Student: The target is nucleoid-associated protein COA43_06135, from Pseudomonadota.

Target sequence: MKDIMGLMKQAKTMQEKMEHAKAQVADLVAEGNSGGGLVRLTISGEGHMQSLKIDPVLVDKDEIEILEDLVIAAFHDAKVKMDQKQQETMKSAMGDLQLPPGLDMPF

Starting minibinder: SEFRLKEVLVNPERGRGALVWELRSPSGRSRYAAFLFRRDGDEYNFASPARIFESLSEAERYAREYVERQ

Backbone model:
Amino acid sequence: MKDIMGLMKQAKTMQEKMEHAKAQVADLVAEGNSGGGLVRLTISGEGHMQSLKIDPVLVDKDEIEILEDLVIAAFHDAKVKMDQKQQETMKSAMGDLQLPPGLDMPF
Amino acid sequence: SEFRLKEVLVNPERGRGALVWELRSPSGRSRYAAFLFRRDGDEYNFASPARIFESLSEAERYAREYVERQ
């Protein structure tokens, strides 16, 4: 029927926009920091850690828990930044789809 | 891709349509997005912001209620 085919055309357009948005999100990178920059790491939009840099001053076998805490903190910092980048990117890429703000995208 | 079209509803007399999509996360968890449309001439335009549901039946009910509304 003509009406269902018109709606299927919209479905195809939506599929294309969703795939484009997913690709843009996957290319995002966010840097997280802790300890005033003594630990720095990056994560991708797909959630992969891409780099980890630890200042040698933190390398101390007697204070390993401090290093572990700082790595965790740097990751949380990166995640917060990535979440914001993802929301901004999704909103821009998907404009006409009118998705709810703050949606944790299922991509 | 983790997007799957689950439902297509149209009401030609009222010029209303809806699409229900399954949105599957990498972990395998699914959520369902209902998109509502109004026909304006030859084209369907979004009628409201999409809504997300945890179950397919909820999304389908929401979409059907809109499409079949008098």
């Amino acid at each position: 029927m003509k009406d269902i085919m018109g709606l299927m055309k919209q479905a195809k357009t939506m599929q294309e926009k969703m795939e484009h948005a997913k690709a843009q999100v996957a290319d995002l990178v966010a840097e997280g920091n802790s300890g005033g920059g003594l630990v720095r790491l990056t994560i991708s939009g797909e959630g992969h850690m891409q780099s980890l840099k630890i200042d040698p001053v933190l390398v101390d076998k007697d204070e390993i828990e401090i290093l572990e805490d700082l790595v965790i903190a740097a990751f949380h910092d990166a995640k917060v930044k990535m979440d914001q980048k993802q929301q901004e990117t999704m909103k821009s890429a998907m404009g006409d789809l009118q998705l709810p703000p703050g949606l944790d995208m299922p991509f | 891709s983790e997007f799957r079209l689950k439902e297509v509803l149209v009401n030609p007399e009222r010029g209303r349509g809806a699409l229900v999509w399954e949105l599957r996360s990498p972990s395998g968890r699914s959520r369902y997005a209902a998109f509502l449309f109004r026909r304006d001439g030859d084209e369907y335009n979004f009628a409201s912001p999409a809504r997300i549901f945890e179950s397919l039946s909820e999304a389908e009910r929401y979409a059907r209620e809109y499409v079949e509304r008098q």

Tutor: All structures and binding effects here are predictions, not measurements, and may be mistaken.

Student: Does E2S/W21F/Y44M in the binder do anything to binding at all?

Tutor: Not really, it's predicted to be neutral. Binder position 2 loses a faint touch on target K22, F21 no longer reaches target M18, and M44 keeps tyrosine's contacts. The starting design remains the template, meaning the best design so far, on which each candidate is built.

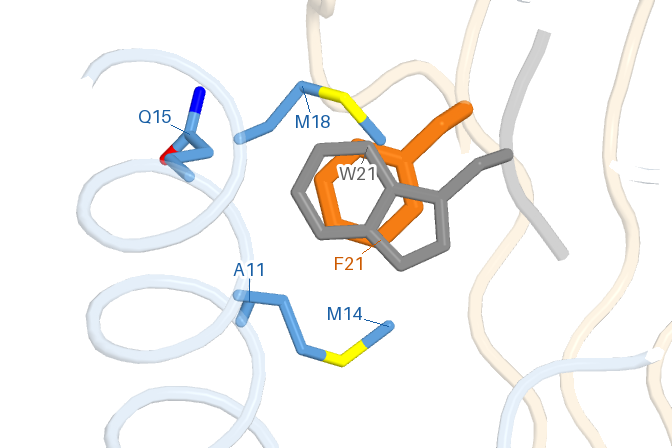
W21F beside target A11, M14, Q15 and M18, with the old side chain gray, the new one orange and target residues blue. Dashes in these pictures mark polar contacts in a single prediction; the text follows the consensus of the predictions, so the two can differ.

Student: Would W21F alone strengthen the binder's grip?

Tutor: No, the predicted grip weakens. W21, on the binder's second strand, lies against A11, M14, Q15 and M18 of a target helix. The smaller phenylalanine misses M18, so tryptophan's reach probably matters. The contacts don't explain why the previous combination tolerates that loss.

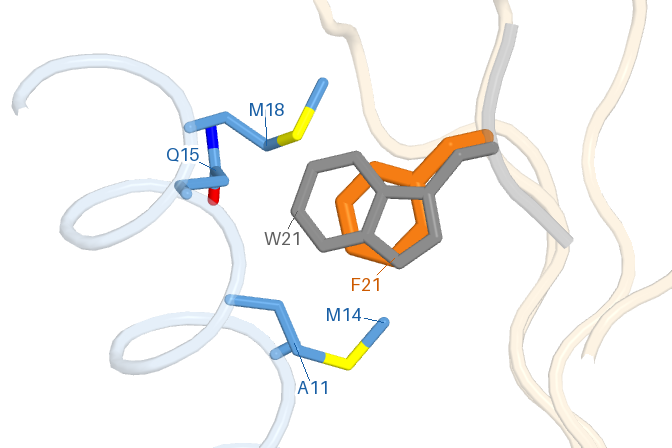
W21F alone, with target A11, M14, Q15 and M18.

Student: Is the binder improved by Y44M alone?

Tutor: It appears not; predicted binding holds steady. On the fourth strand, methionine still touches target D3 and trades target L7 for G6. The hydrogen bond to target Q10 survives, plausibly because it uses the binder's backbone.

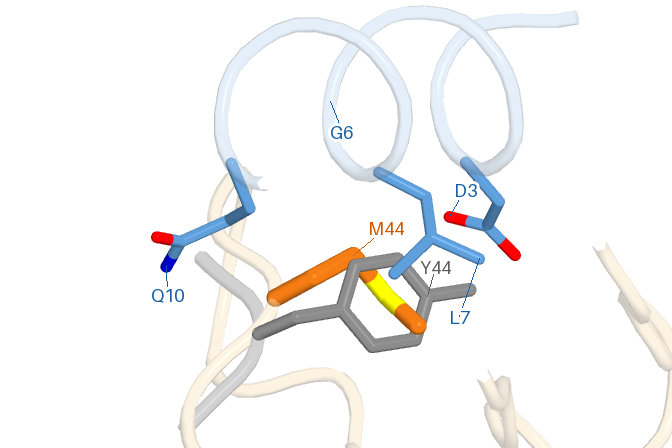
Y44M among target D3, G6, L7 and Q10.

Student: What is the expected affinity change for F3I/F35L/S48T?

Tutor: A large decrease, with no reliable placement on the target. In the template, binder F3 covers target Q15, M18, E19, K22 and F107, binder F35 meets target M14 and L99, and binder S48 only grazes target Q98. Losing both aromatic rings may strip away packing, but no single replacement can be blamed.

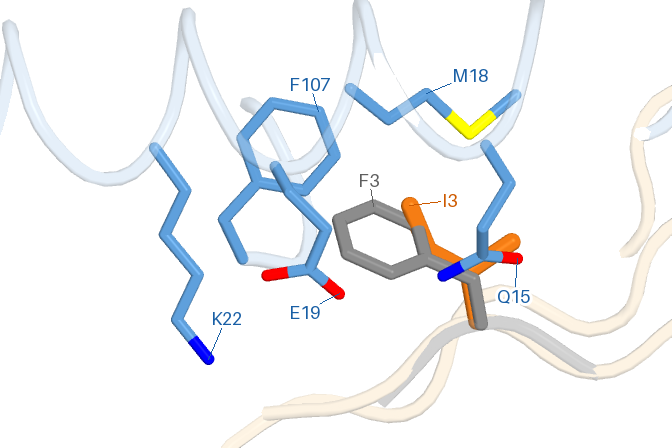
F3I laid onto the template's pose, near target Q15, M18, E19, K22 and F107.

Student: Does I52L make any difference?

Tutor: Not really, the candidate is modelled as neutral. Either side chain on the binder's fifth strand rests against target loop residues P100 and L103. Their similar size and hydrophobicity probably make them interchangeable here.

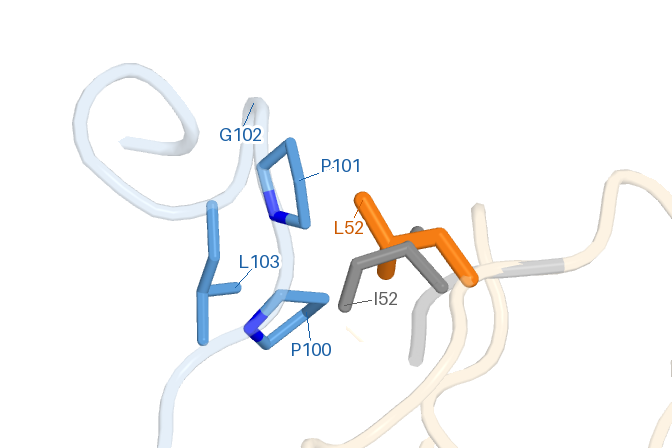
I52L next to target P100, P101, G102 and L103.

Student: Would L19F tighten the hold on the target?

Tutor: No, the predicted hold is far weaker. Binder L19, on the second strand, fits against target L7, A11 and M14. A bulkier ring may crowd that helix face, though the candidate's position is too uncertain to tell.

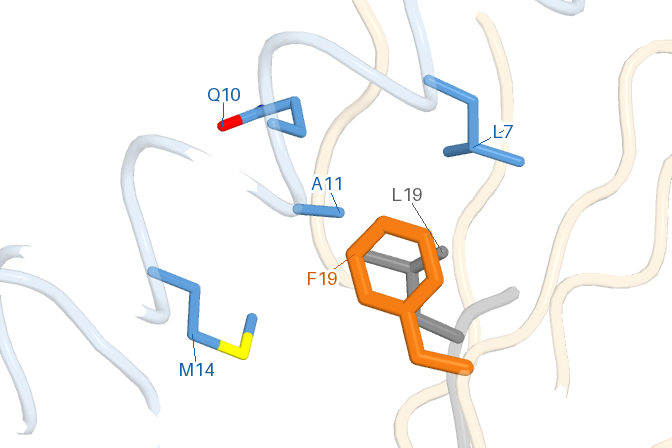
L19F with target L7, Q10, A11 and M14.

Student: Is the binder improved by F46P?

Tutor: Apparently not; computed binding stays about level. F46, on the binder's fourth strand, touches target M14, L97 and Q98, whereas proline makes no lasting contact. Those contacts therefore seem dispensable, and even proline, which usually suits strands poorly, is tolerated.

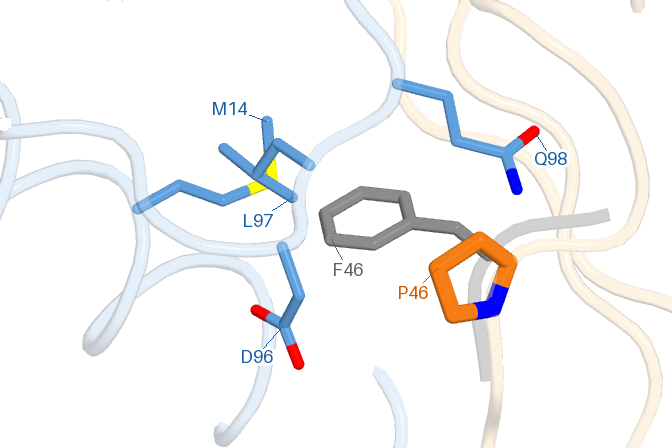
F46P near target M14, D96, L97 and Q98.

Student: What affinity change is expected for F46I?

Tutor: None to speak of in the prediction. Isoleucine keeps target L97 and Q98 but gives up M14. Like proline, it suggests that this binder position needs no aromatic ring.

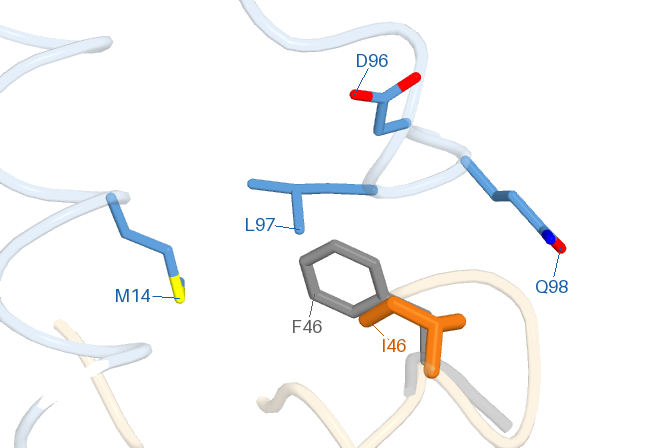
F46I near target M14, D96, L97 and Q98.

Student: Does F37Y affect binding at all?

Tutor: Yes, it's predicted to weaken it. Both rings, on the binder's third strand, lie against target L7 and Q10, so the contacts don't explain the drop. Perhaps tyrosine's added hydroxyl is costly to shield from water there.

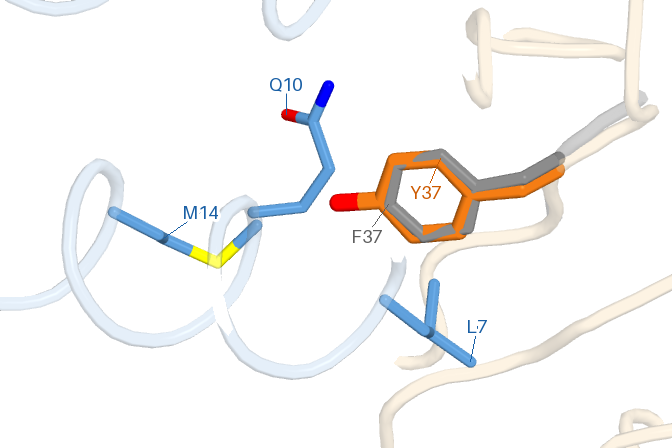
F37Y beside target L7, Q10 and M14.

Student: Would S1G strengthen the grip?

Tutor: Yes, modelled binding strengthens. Serine at the binder's N-terminus only brushes target Q15, E19 and K22, while glycine forms a backbone hydrogen bond to that lysine. Its flexibility may let the chain end settle into place. This candidate becomes the template.

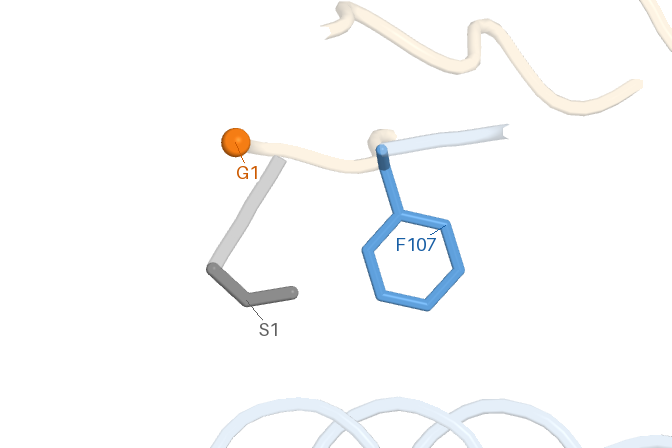
S1G near target F107, with the old binder laid onto the new pose.

Student: Is this new template improved by Y44M?

Tutor: It appears not; predicted binding is much the same. Methionine retains tyrosine's packing against target D3, G6 and L7 and the backbone bond to target Q10. Elsewhere, binder D42 gains a salt bridge to target K2, while binder V8, V10 and P12 lose some packing. The template keeps Y44.

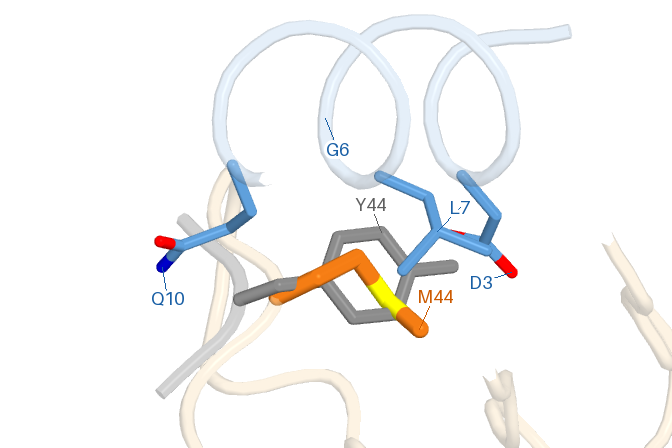
Y44M in the G1 binder, with target D3, G6, L7 and Q10.

Student: What should L19N do to affinity?

Tutor: A large decrease is predicted, and no dependable bound arrangement emerges. Asparagine is close to leucine in size but polar, so it probably suits the hydrophobic patch around target L7 and A11 poorly.

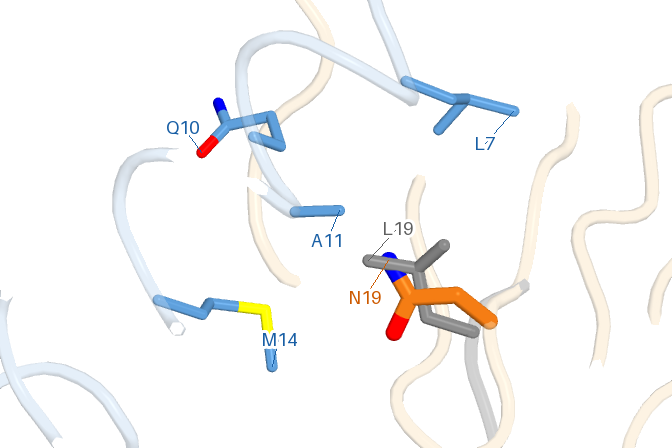
L19N with target L7, Q10, A11 and M14.

Student: Does E2S by itself do anything to binding?

Tutor: Yes, it strengthens predicted binding and joins G1 in the template. Glutamate and serine on the binder's first strand both merely skim target K22 and F107, so the contacts offer no explanation. The earlier combination containing E2S shows no such gain, but it has other replacements and lacks G1.

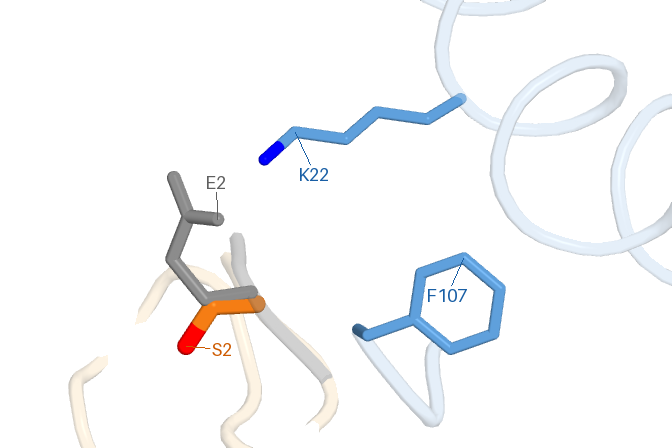
E2S beside target K22 and F107.

Student: Would F3Q give a firmer grip?

Tutor: No, the computed grip is far weaker, with no trustworthy fit to the target. The template's F3, on the first strand, spans target helix residues Q15, M18 and E19 and the terminal F107. A flexible, polar glutamine probably cannot replace that broad nonpolar surface.

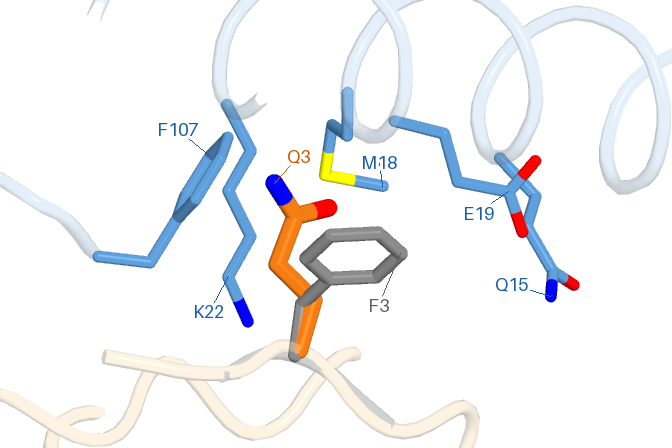
F3Q laid onto the template's pose, near target Q15, M18, E19, K22 and F107.

Student: Is the binder improved by L19F now that it carries G1 and S2?

Tutor: It appears not; predicted binding worsens. This time the ring does find a place, adding target Q10 and M14 to leucine's L7 and A11, while binder Y44 loses target G6. Touching more residues needn't mean fitting better, and the extra bulk may disturb neighboring packing.

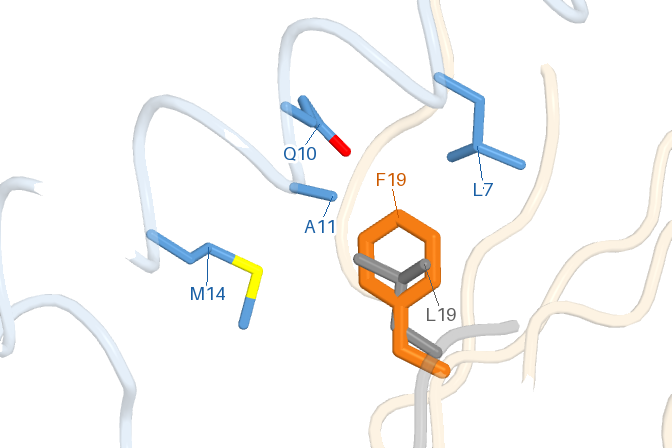
L19F in the binder carrying G1 and S2, with target L7, Q10, A11 and M14.

Student: What is the expected affinity change for G17A?

Tutor: A large decrease is expected, and the candidate cannot be placed with confidence. G17, on the binder's second strand, sits just within reach of target L7. There may be no room for a methyl group, or the binder may need a backbone shape that glycine allows.

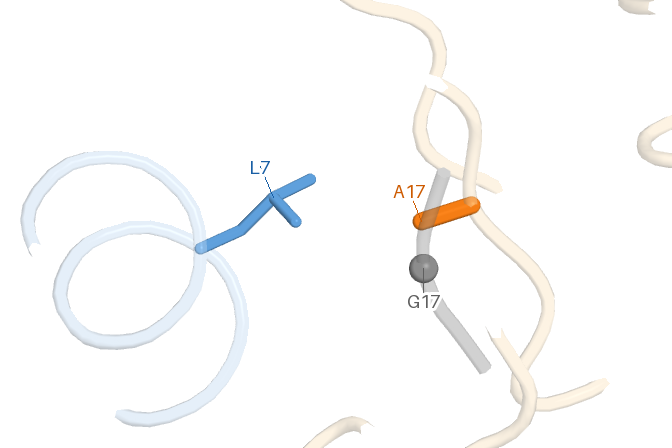
G17A next to target L7.

Student: Does G1S/F37Q/Y44M change binding?

Tutor: Yes, it's predicted to weaken it greatly. Binder S1 keeps the backbone bond to target K22 and adds contact with target F107. Binder Q37 exchanges packing against target L7 and Q10 for a hydrogen bond to the latter, and binder M44 retains only target L7. Since Y44M alone is neutral in earlier templates, the lost ring and glycine are likelier causes, though this candidate cannot separate them.

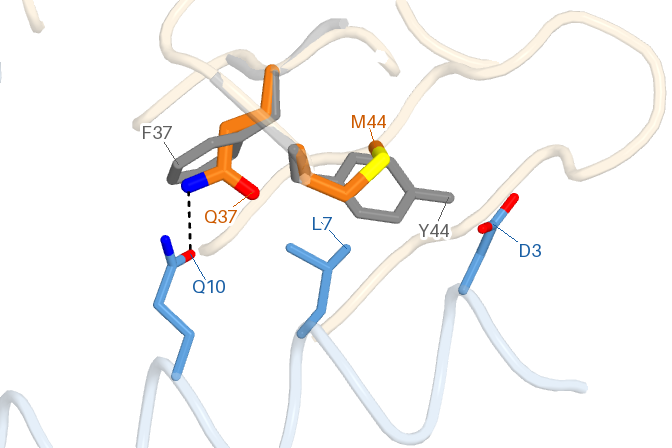
Y44M and F37Q near target D3, L7 and Q10, with the old binder laid onto the new pose.

Student: Would V10A/Y44M/P49L strengthen the binder's hold?

Tutor: Yes, predicted binding strengthens, and all three replacements enter the template. On the first strand, binder A10 keeps target I4 but lets go of target D3. Binder M44 preserves tyrosine's contacts, and loop residue L49 rests against target Q98, which proline hardly reaches. Binder S25 also gains a backbone-to-backbone hydrogen bond with target P106. A closer fit along the target's tail may help, but the gain cannot be assigned to one replacement.

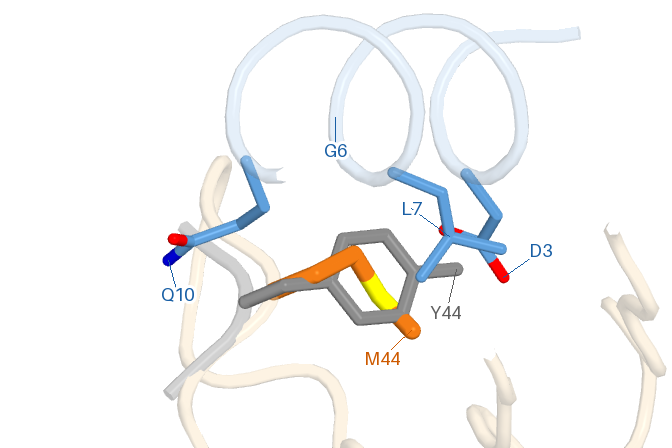
Y44M within V10A/Y44M/P49L, beside target D3, G6, L7 and Q10.

Student: Which design comes out best overall?

Tutor: That candidate, carrying S1G/E2S/V10A/Y44M/P49L. It is predicted to bind far better than the starting design, and its interface is modelled with confidence.

Final sequence: GSFRLKEVLANPERGRGALVWELRSPSGRSRYAAFLFRRDGDEMNFASLARIFESLSEAERYAREYVERQ

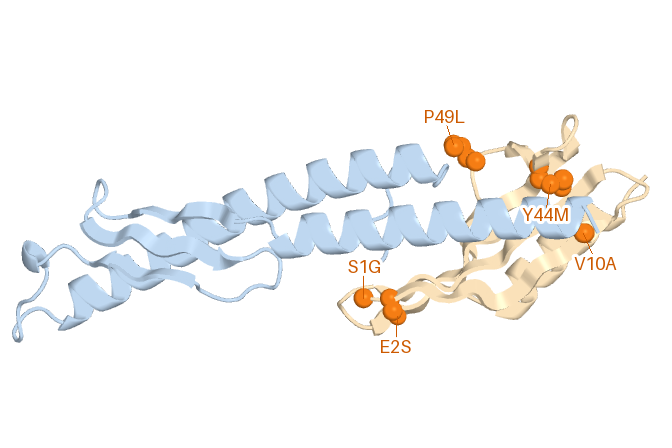
The whole final complex, with the target pale blue, the binder pale orange and side chains that differ from the start as orange spheres.

Student: What does this target want from a binder?

Tutor: The predictions favor hydrophobic strands that cover the target's helix from about L7 to K22 and also hold its tail from Q98 to F107. Against the helix, they favor aromatic F3, the large ring of W21, phenylalanine over tyrosine at binder position 37, a medium-sized nonpolar leucine at 19 and glycine at 17.

Along the tail, binder L23, P26, F35, L49 and I52 supply modelled packing, while binder S25, R31 and A50 hydrogen-bond to the target's backbone, though most of these are never varied alone. At the binder's N-terminus, the predictions prefer small G1 and S2. They leave room for tyrosine or methionine at 44, phenylalanine, isoleucine or proline at 46, and isoleucine or leucine at 52.

They disfavor a polar amide at binder position 3 or 19, extra bulk at 17 or 19, a smaller ring at 21 and an added hydroxyl at 37.